# Mutating a helical minibinder against SURF1-like protein

The site on SURF1-like protein posed a mixed chemical problem. A helical stretch rich in valine and leucine lay near tryptophans and a group of basic side chains, so a single 85-residue minibinder had to meet aliphatic, aromatic and charged surfaces at once. All structures here were predicted, and each effect on binding was judged from the computed interface, not measured.

Target sequence: MRSLRRRTGEAFGLLLVYTVVGLSRVWPPKWRLRRIAASAEVRAEREAAAEKLLTRVREIEAGVPWLRPLDVVLRDECVDVRGNHISFFGASPSRRQSMTCRMSAFVIFSTDRHPEDAAAEIHRSFPLPDGLSADGISESLRWDTDERKVAPDVAPKAVRTRVTRRHGEKSLEQLRQENGVLCMWALYGRAYFTVD

Starting binder: GLRRRIRDKFKDKKVYTKEDIEEMMEMLRRAVEAANPPETAEIKLAVIRPNLEQFAEDAKEVEDQEDILDMLDDLLDKAEKIINA

Modelled complex:
């Protein structure tokens, strides 16, 4: 008859193997989403989305030459959106690993004009789209205030974030010290990639 | 810590060879042996190796080094969970 100590050791060994094998088979949902976001398929769509925004940035620069551009910030974000499908009534349209990728651009500039005068001039000579443009771009203008300084938004739970700055060498605070009030022309693209 | 040392050693590595996998395994061995009795440590190391091999295969399809490093961080997070299971 086997000793109780030997049977206990064998049971512990089997439990340990089950636990370790179980953990090894379960990749976090973020692993799959991150791998997809890094794939060649998404890269092609990412590059196309970036070019649409950068084309619009060039149009702004050419159309409003009295703005002094200080930086252009391109932000590429892929966000896990699974929590958005929770239904109180138990119906669930999507169960897993949903991800939406969007491109945004932020033109940081200064001007000698008072913000209200600058905004009026922009609206007169280079109107912002009302809602989405033909290319699916939403635009807004914001200025530093005493209570709130402009900065590109940051998604708190992005699966993947990449920020590219045209000049990158100076912080926004350094730019404020050198140029005064900063203005930000935000360009938000539509989702360029979605996983359901 | 160990994760930082592995990350720093492989930060510019795009292609992971068999030698690279063995080096990562050796770096992880010390942590596994510190946290586990010898028999358990060998089981956990045997489970970790296929995960490293899968990572190396997945990395071949990724062009951006920053994306490879993010995937390495995910791998090391998984390895740490296995080590401490």
């Amino acid at each position: 008859m086997r000793s109780l100590r030997r049977r206990t050791g064998e049971a512990f060994g089997l439990l340990l193997v089950y636990t370790v094998v179980g953990l090894s088979r379960v990749w976090p949902p973020k692993w799959r989403l991150r791998r997809i976001a890094a794939s060649a398929e998404v890269r092609a769509e990412r590059e196309a989305a970036a070019e649409k925004l950068l084309t619009r940035v060039r149009e702004i620069e050419a159309g409003v030459p009295w703005l002094r551009p200080l930086d252009v910030v391109l932000r590429d974000e892929c966000v896990d959106v699974r929590g958005n499908h929770i239904s109180f009534f138990g119906a669930s349209p999507s169960r897993r690993q949903s991800m939406t990728c969007r491109m945004s651009a932020f033109v940081i500039f200064s001007t000698d004009r008072h913000p209200e005068d600058a905004a009026a001039e922009i609206h007169r000579s280079f109107p912002l789209p009302d809602g989405l443009s033909a290319d699916g771009i939403s635009e807004s203008l914001r200025w530093d205030t005493d209570e709130r300084k402009v900065a590109p938004d940051v998604a708190p739970k992005a699966v993947r974030t990449r920020v590219t700055r045209r000049h990158g060498e100076k912080s926004l605070e350094q730019l404020r010290q050198e140029n005064g009030v900063l203005c930000m022309w935000a360009l938000y693209g539509r989702a360029y990639f979605t996983v359901d | 810590g160990l994760r930082r040392r592995i990350r720093d050693k492989f930060k510019d590595k795009k292609v992971y060879t068999k030698e690279d996998i063995e080096e990562m395994m050796e770096m992880l061995r010390r942590a596994v042996e510190a946290a586990n009795p010898p028999e358990t440590a060998e089981i956990k190391l045997a489970v970790i190796r296929p995960n490293l091999e899968q990572f190396a295969e997945d990395a071949k399809e990724v062009e951006d080094q920053e994306d490879i490093l993010d995937m390495l961080d995910d791998l090391l997070d998984k390895a740490e969970k296995i080590i401490n299971a």

In the starting model, the binder presented its third and fourth helices to the target. Each trial mutated the best design so far, called the reference, and was compared with it. Mutations were carried forward only when a variant became the new reference.

## Trial 1: D67Y

D67Y lowered the predicted affinity. Asp67, on binder helix 4, had rested against target Ala38 and formed salt bridges with Arg160 and Arg162. Tyrosine is bulkier and uncharged, so it probably suited these arginines less well, although the variant could not be placed reliably on the target.

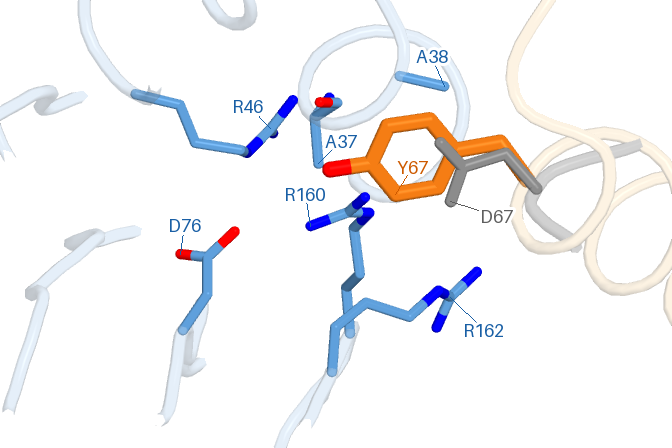
D67Y laid onto the reference pose near target Ala38, Arg160 and Arg162, with the old side chain in gray, the new one in orange and target residues in blue. These views use one predicted model apiece and draw its polar contacts as dashes; the text follows the consensus of the predictions, so the two can differ.

## Trial 2: K81M

With K81M, the modelled interaction got weaker. Lys81 on binder helix 4 had only grazed target Leu23, and the methionine variant had no dependable bound arrangement. So marginal a contact did not explain the loss.

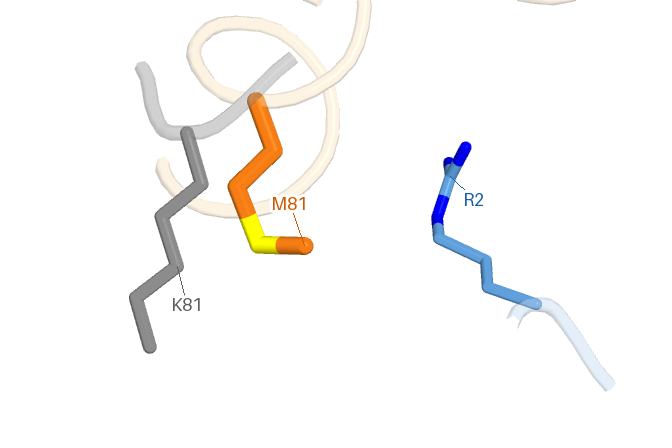
K81M, shown with target Arg2.

## Trial 3: D67M

D67M was expected to hurt binding. Methionine is more flexible than tyrosine, but it likewise cannot form salt bridges with target Arg160 and Arg162. Its placement was uncertain, yet losses with two quite different neutral side chains suggested that the binder's carboxylate mattered here.

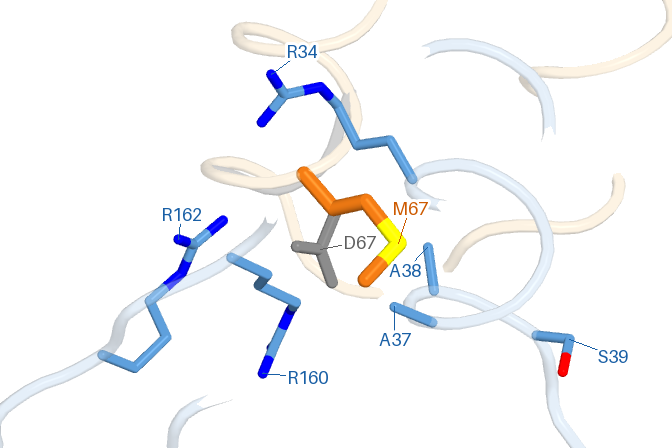
D67M laid onto the reference pose near target Arg34, Ala38, Arg160 and Arg162.

## Trial 4: V47L+D70Y

Predicted affinity fell with V47L+D70Y. Val47 on binder helix 3 had touched target Val20 and Ser24, while Asp70 on helix 4 had paired with target Arg34 and Arg162. Added bulk or lost charge could have been responsible, but no trustworthy complex emerged, and the mutations were not separated.

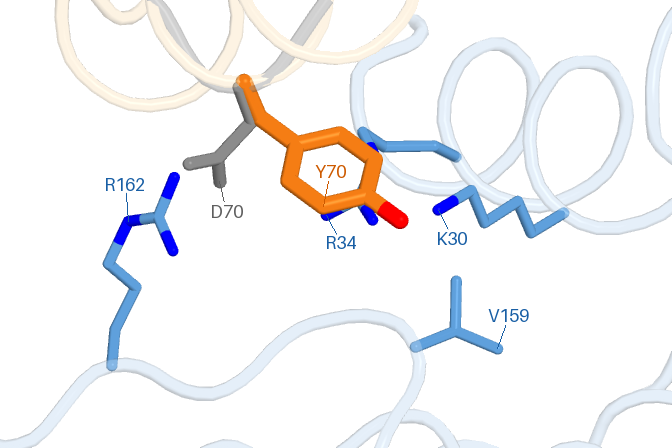
D70Y laid onto the reference pose near target Lys30, Arg34 and Arg162.

## Trial 5: D74H

D74H weakened the modelled interaction. Asp74 on binder helix 4 had formed salt bridges with target Lys30 and Arg34 and lain against Trp31. Histidine is mostly neutral at physiological pH, so the loss of charge pairing was a likely cause, though its own contacts could not be established.

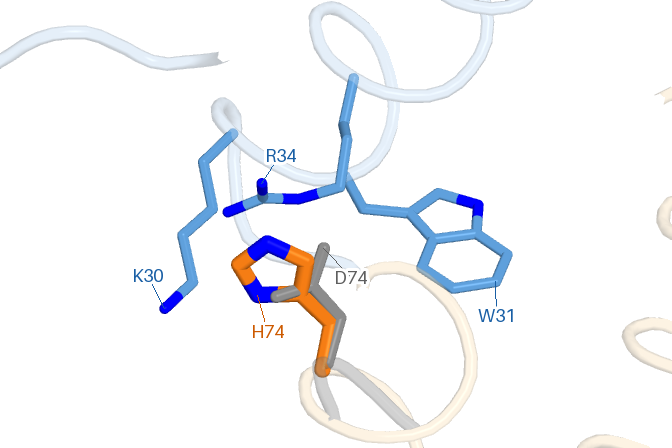
D74H laid onto the reference pose beside target Lys30, Trp31 and Arg34.

## Trial 6: I82H

The I82H variant had lower predicted affinity. Ile82, near the end of binder helix 4, had leaned on target Ser24. A polar ring may have fitted this spot less well than a branched hydrocarbon, but the predicted complex was too uncertain to confirm that.

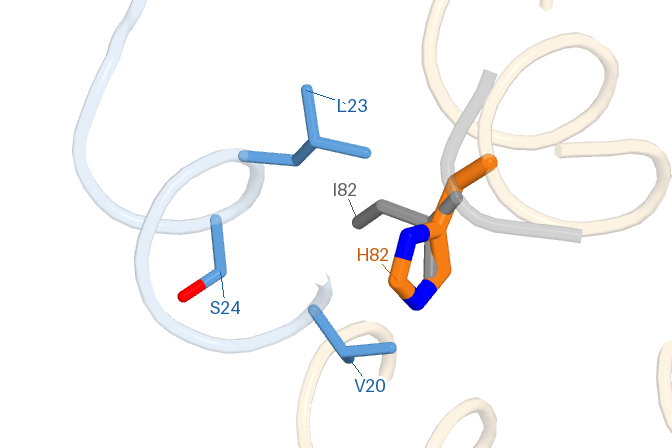
I82H laid onto the reference pose near target Val20, Leu23 and Ser24.

## Trial 7: K44R+E61L+D74L+K78A

Together, K44R+E61L+D74L+K78A were expected to hurt. On binder helix 3, Lys44 had touched target Val20, and Glu61 had brushed target Ala38. On helix 4, Lys78 had lain against target Trp27 and hydrogen-bonded to the Ser24 backbone.

An alanine side chain cannot make that bond, and leucine at binder position 74 cannot keep the salt bridges to target Lys30 and Arg34. Either loss might have mattered, but the variant's binding mode was unresolved.

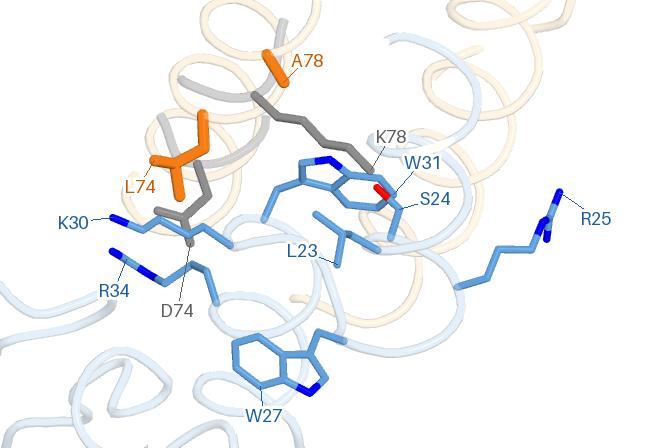
D74L and K78A with target Ser24, Trp27, Lys30, Trp31 and Arg34.

## Trial 8: I43F+K44L+E66K+L75F

I43F+K44L+E66K+L75F gave a weaker modelled interaction. Binder Ile43 and Lys44 had met target Val17 and Val20, respectively, and binder Leu75 had lightly touched target Trp27 and Trp31. Glu66 on binder helix 4 had held target Arg162 through a salt bridge and a backbone hydrogen bond. Reversing that charge plausibly introduced repulsion, but without a reliable structure the hydrophobic substitutions remained suspects too.

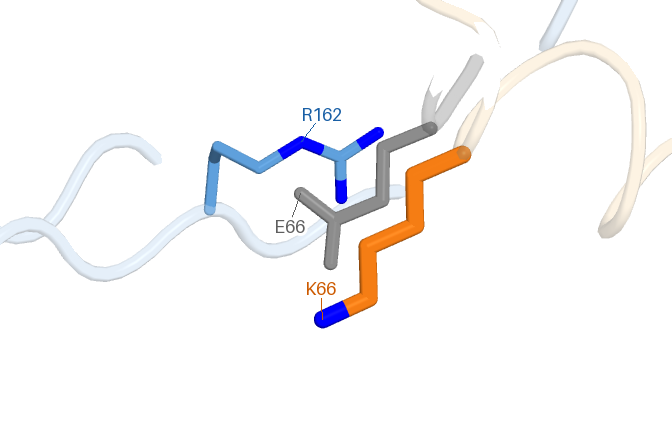
E66K with target Arg162.

## Trial 9: V47Y

V47Y reduced the predicted affinity. The binder's small valine had sat against target Val20 and Ser24, and the tyrosine could not be located with confidence. Its large ring may have been hard to accommodate with this reference's neighbouring side chains and orientation.

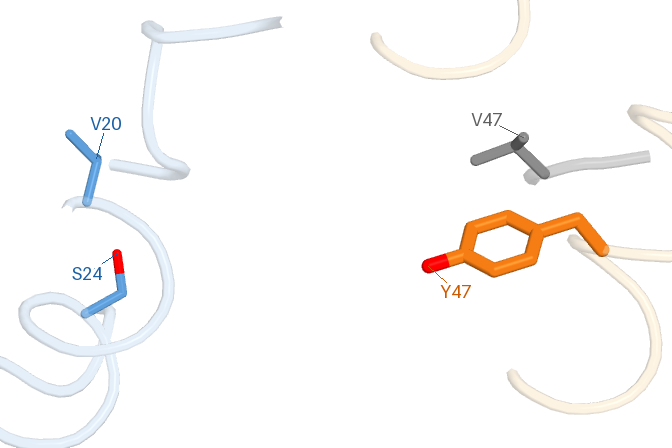
V47Y with target Val20 and Ser24.

## Trial 10: K18E+M71L

The modelled interaction was weaker after K18E+M71L. Lys18 on binder helix 2 had made no lasting contact with the target, whereas Met71 on helix 4 had rested on target Trp31. Branched leucine might follow an indole surface less readily than methionine, but the bound geometry was unclear and the charge reversal could also have contributed.

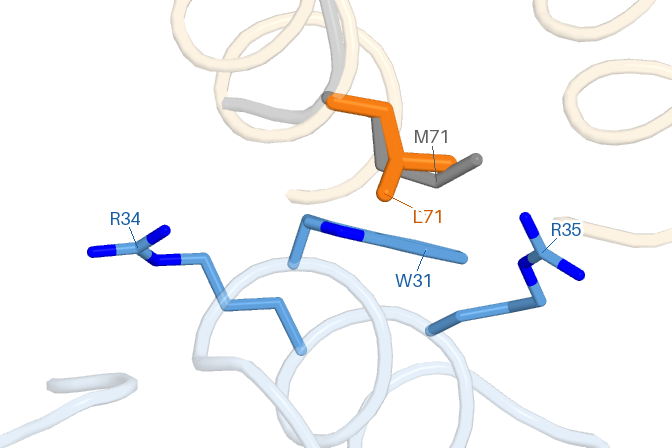
M71L with target Trp31, Arg34 and Arg35.

## Trial 11: V32R+N51H+D70E+K78V

Predicted affinity was lower for V32R+N51H+D70E+K78V. Val32 on binder helix 2 had lacked a steady target partner, and Asn51 on helix 3 had touched target Trp27. Glutamate at binder position 70 preserved the charge that had faced target Arg34 and Arg162, while valine at 78 removed the amine that could bond to the target's Ser24 backbone. No convincing complex was obtained, and no single mutation could be blamed.

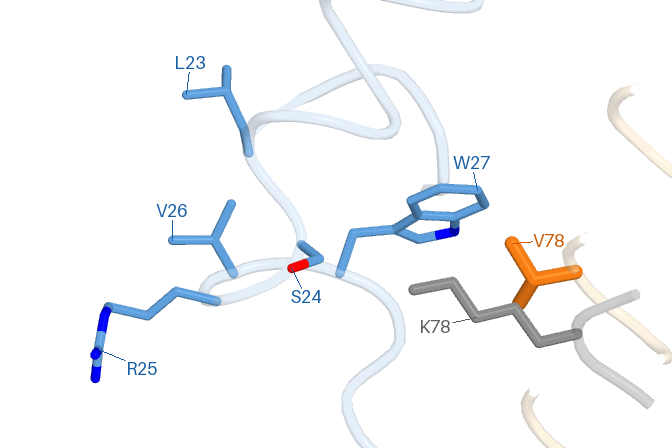
K78V with target Leu23 through Trp27.

## Trial 12: T40Y+N51L+D67E+M71L

T40Y+N51L+D67E+M71L was expected to hurt binding, leaving the starting design as the reference. Binder Thr40, Asn51 and Met71 had contacted target Leu16, Trp27 and Trp31, respectively. D67E kept the charge that had paired with target Arg160 and Arg162 but lengthened the side chain. The variant's placement was doubtful, so conserving charge had not been enough to secure this combination.

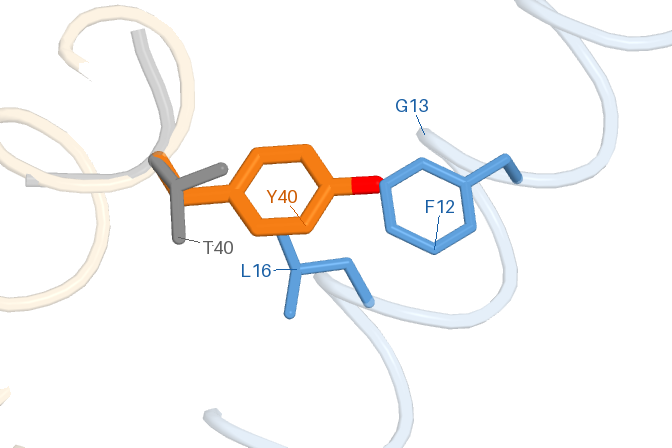
T40Y laid onto the reference pose near target Phe12, Gly13 and Leu16.

## Trial 13: A31G+D70E

A31G+D70E made the modelled interaction stronger, and the variant became the reference. Position 31 on binder helix 2 had no persistent target contact before or after. Binder Glu70 kept the aspartate's salt bridges to target Arg34 and Arg162, with an extra methylene of reach.

The contact changes lay elsewhere. Binder Gln54 and Phe55 came against target Trp31, and binder Asp58 gained a hydrogen bond to it. Meanwhile, binder Thr40, Lys44 and Asn51 released target Leu16, Val20 and Trp27. The longer acid may have let helix 3 settle around Trp31, but an indirect effect of the glycine could not be excluded.

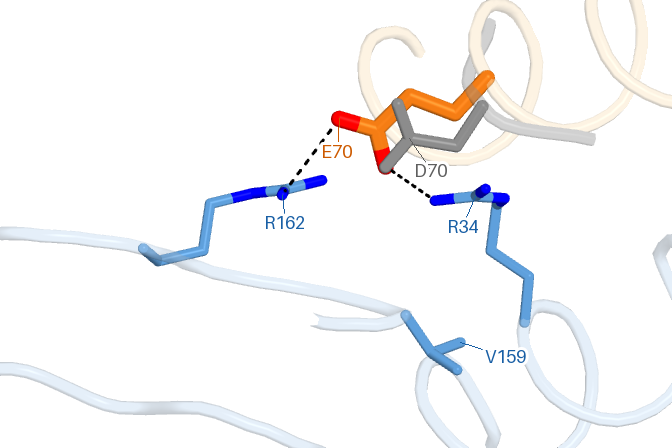
D70E with target Arg34, Val159 and Arg162.

## Trial 14: I43S+L75V

I43S+L75V lowered the predicted affinity and was not kept. In the new reference, binder Ile43 had covered target Val17, and binder Leu75 had pressed against target Trp31. Both replacements offered less nonpolar surface and probably loosened the packing, although their contacts could not be read reliably.

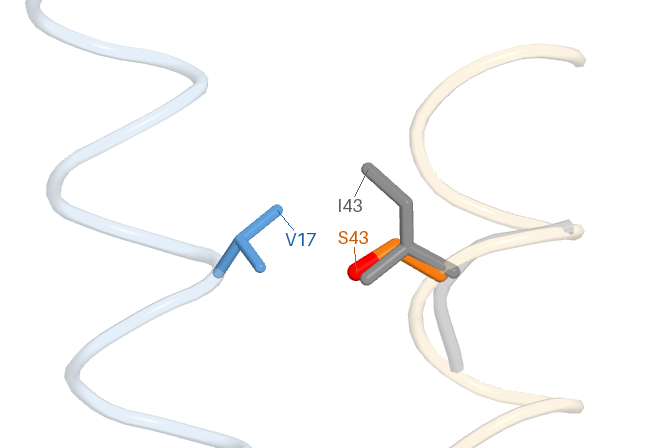
I43S laid onto the reference pose beside target Val17.

## Trial 15: K9R+V47Y+Q54L+E61Q

Predicted affinity was much higher with K9R+V47Y+Q54L+E61Q, and all four mutations entered the reference. The binder shifted on the target. On helix 3, where Gln54 had touched target Trp31, Leu54 now met target Val20 and Val21, a natural match of aliphatic side chains. Binder Val47 had contacted both valines, and Tyr47 retained Val20. Binder Gln61 lay against target Arg35 without the salt bridge that Glu61 had made. Position 9, on binder helix 1, still had no steady target partner.

In addition, binder Pro50 reached target Val17 and Val20, and binder Asn51 reached target Trp31. Binder Ile43, Val62 and Glu63 lost their respective contacts with target Val17, Ala38 and Arg43.

V47Y alone had been expected to hurt in trial 9, so its effect may have depended on context, or the other mutations may have outweighed its cost. Better coverage of the valines was a plausible source of the gain, but the credit belonged to the set.

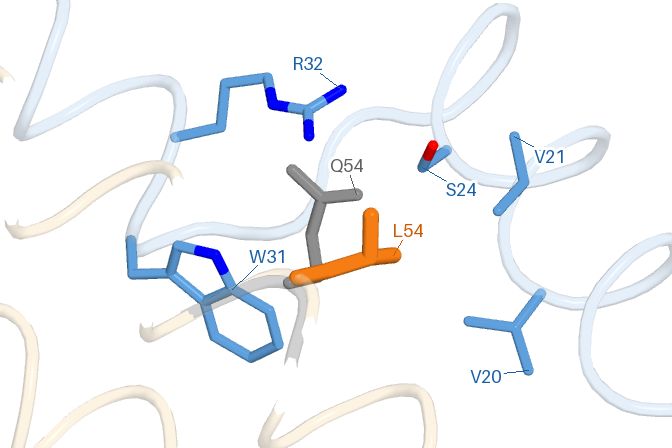
Q54L with target Val20, Val21 and Trp31, the old binder laid onto the new pose.

## Trial 16: F55W

F55W strengthened the modelled interaction and was carried into the reference. Both the old and new rings on binder helix 3 lay against target Trp31. Since the partner was unchanged, the gain probably came from the larger indole covering it more fully. Here the improvement could be assigned to one mutation.

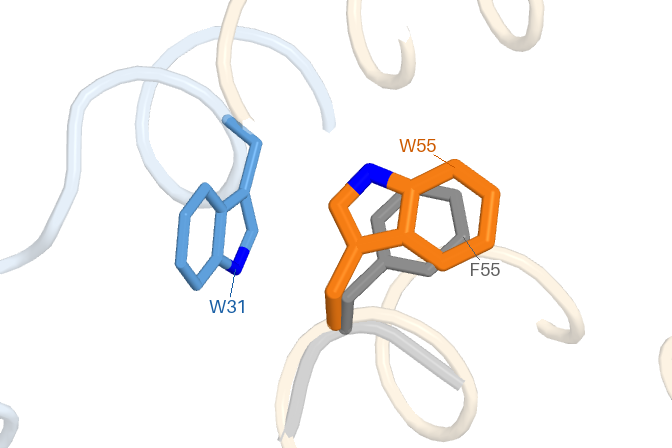
F55W beside target Trp31.

## Trial 17: E70M

With E70M, predicted affinity dropped sharply, and the reference kept its glutamate. Binder Met70 still touched target Arg34, but the salt bridges to Arg34 and Arg162 were gone. Binder Glu66 also lost its bridge to target Arg162, which paired with binder Asp64 instead. Because a side chain of similar length preserved the packing, the carboxylate appeared to be what this position chiefly contributed.

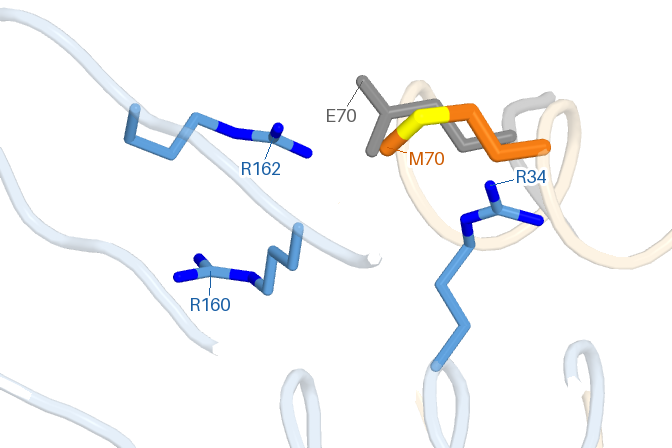
E70M with target Arg34, Arg160 and Arg162.

## Trial 18: P50L+D58L+E66L+D74Y

P50L+D58L+E66L+D74Y made the modelled interaction far weaker, and the reference stood. Binder Pro50 had fitted against target Val17 and Val20. Binder Asp58 had hydrogen-bonded to target Trp31 and paired with Arg32 and Arg35, while binder Glu66 and Asp74 had bridged to target Arg162 and Arg34. Removing these acids from so basic a site was a likely cause, but no credible complex was predicted, and replacing the proline may also have mattered.

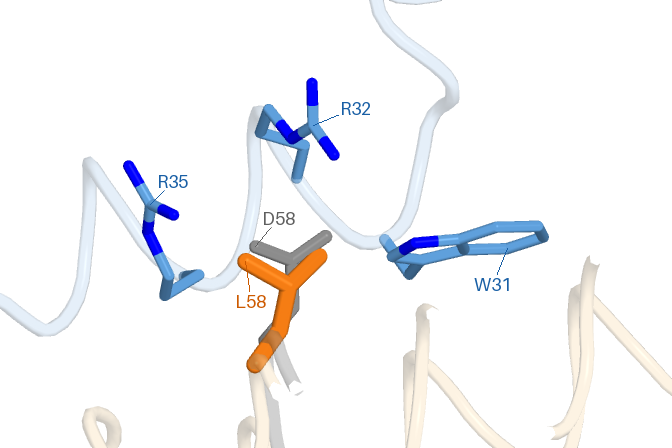
D58L laid onto the reference pose near target Trp31, Arg32 and Arg35.

## The final design

The best design came from trial 16 and carried K9R+A31G+V47Y+Q54L+F55W+E61Q+D70E. Its predicted affinity was far higher than that of the starting binder, and its interface was modelled with confidence.

Final sequence: GLRRRIRDRFKDKKVYTKEDIEEMMEMLRRGVEAANPPETAEIKLAYIRPNLELWAEDAKQVEDQEDILEMLDDLLDKAEKIINA

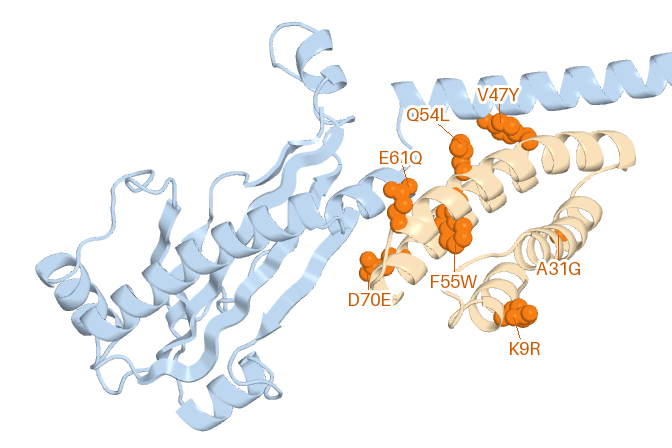
The whole final complex, with the target in pale blue, the binder in pale orange and side chains that differ from the start as orange spheres.

## What this target wanted from a binder

The predictions favored acids opposite the target's basic residues. On binder helix 4, Glu66, Asp67, Glu70 and Asp74 together engaged target Arg34, Arg160 and Arg162, while Asp58 on helix 3 paired with target Arg32 and Arg35. Single mutations supported the need for an acid at binder positions 67, 70 and 74. The case for 58 and 66 rested on contacts and combined mutations.

Around target Trp31, the models favored a large aromatic ring at binder position 55, with tryptophan preferred to phenylalanine, accompanied by the long side chains of Met71, Leu75 and Lys78. Target Val17, Val20 and Val21 were covered by the nonpolar surfaces of binder Tyr47, Pro50 and Leu54, an arrangement supported only as a group.

The predictions argued against neutralizing or reversing those key acids and against shrinking hydrophobic contact residues. They favored adding nonpolar surface where it faced the target's valines and Trp31, while leaving the main salt-bridge network intact.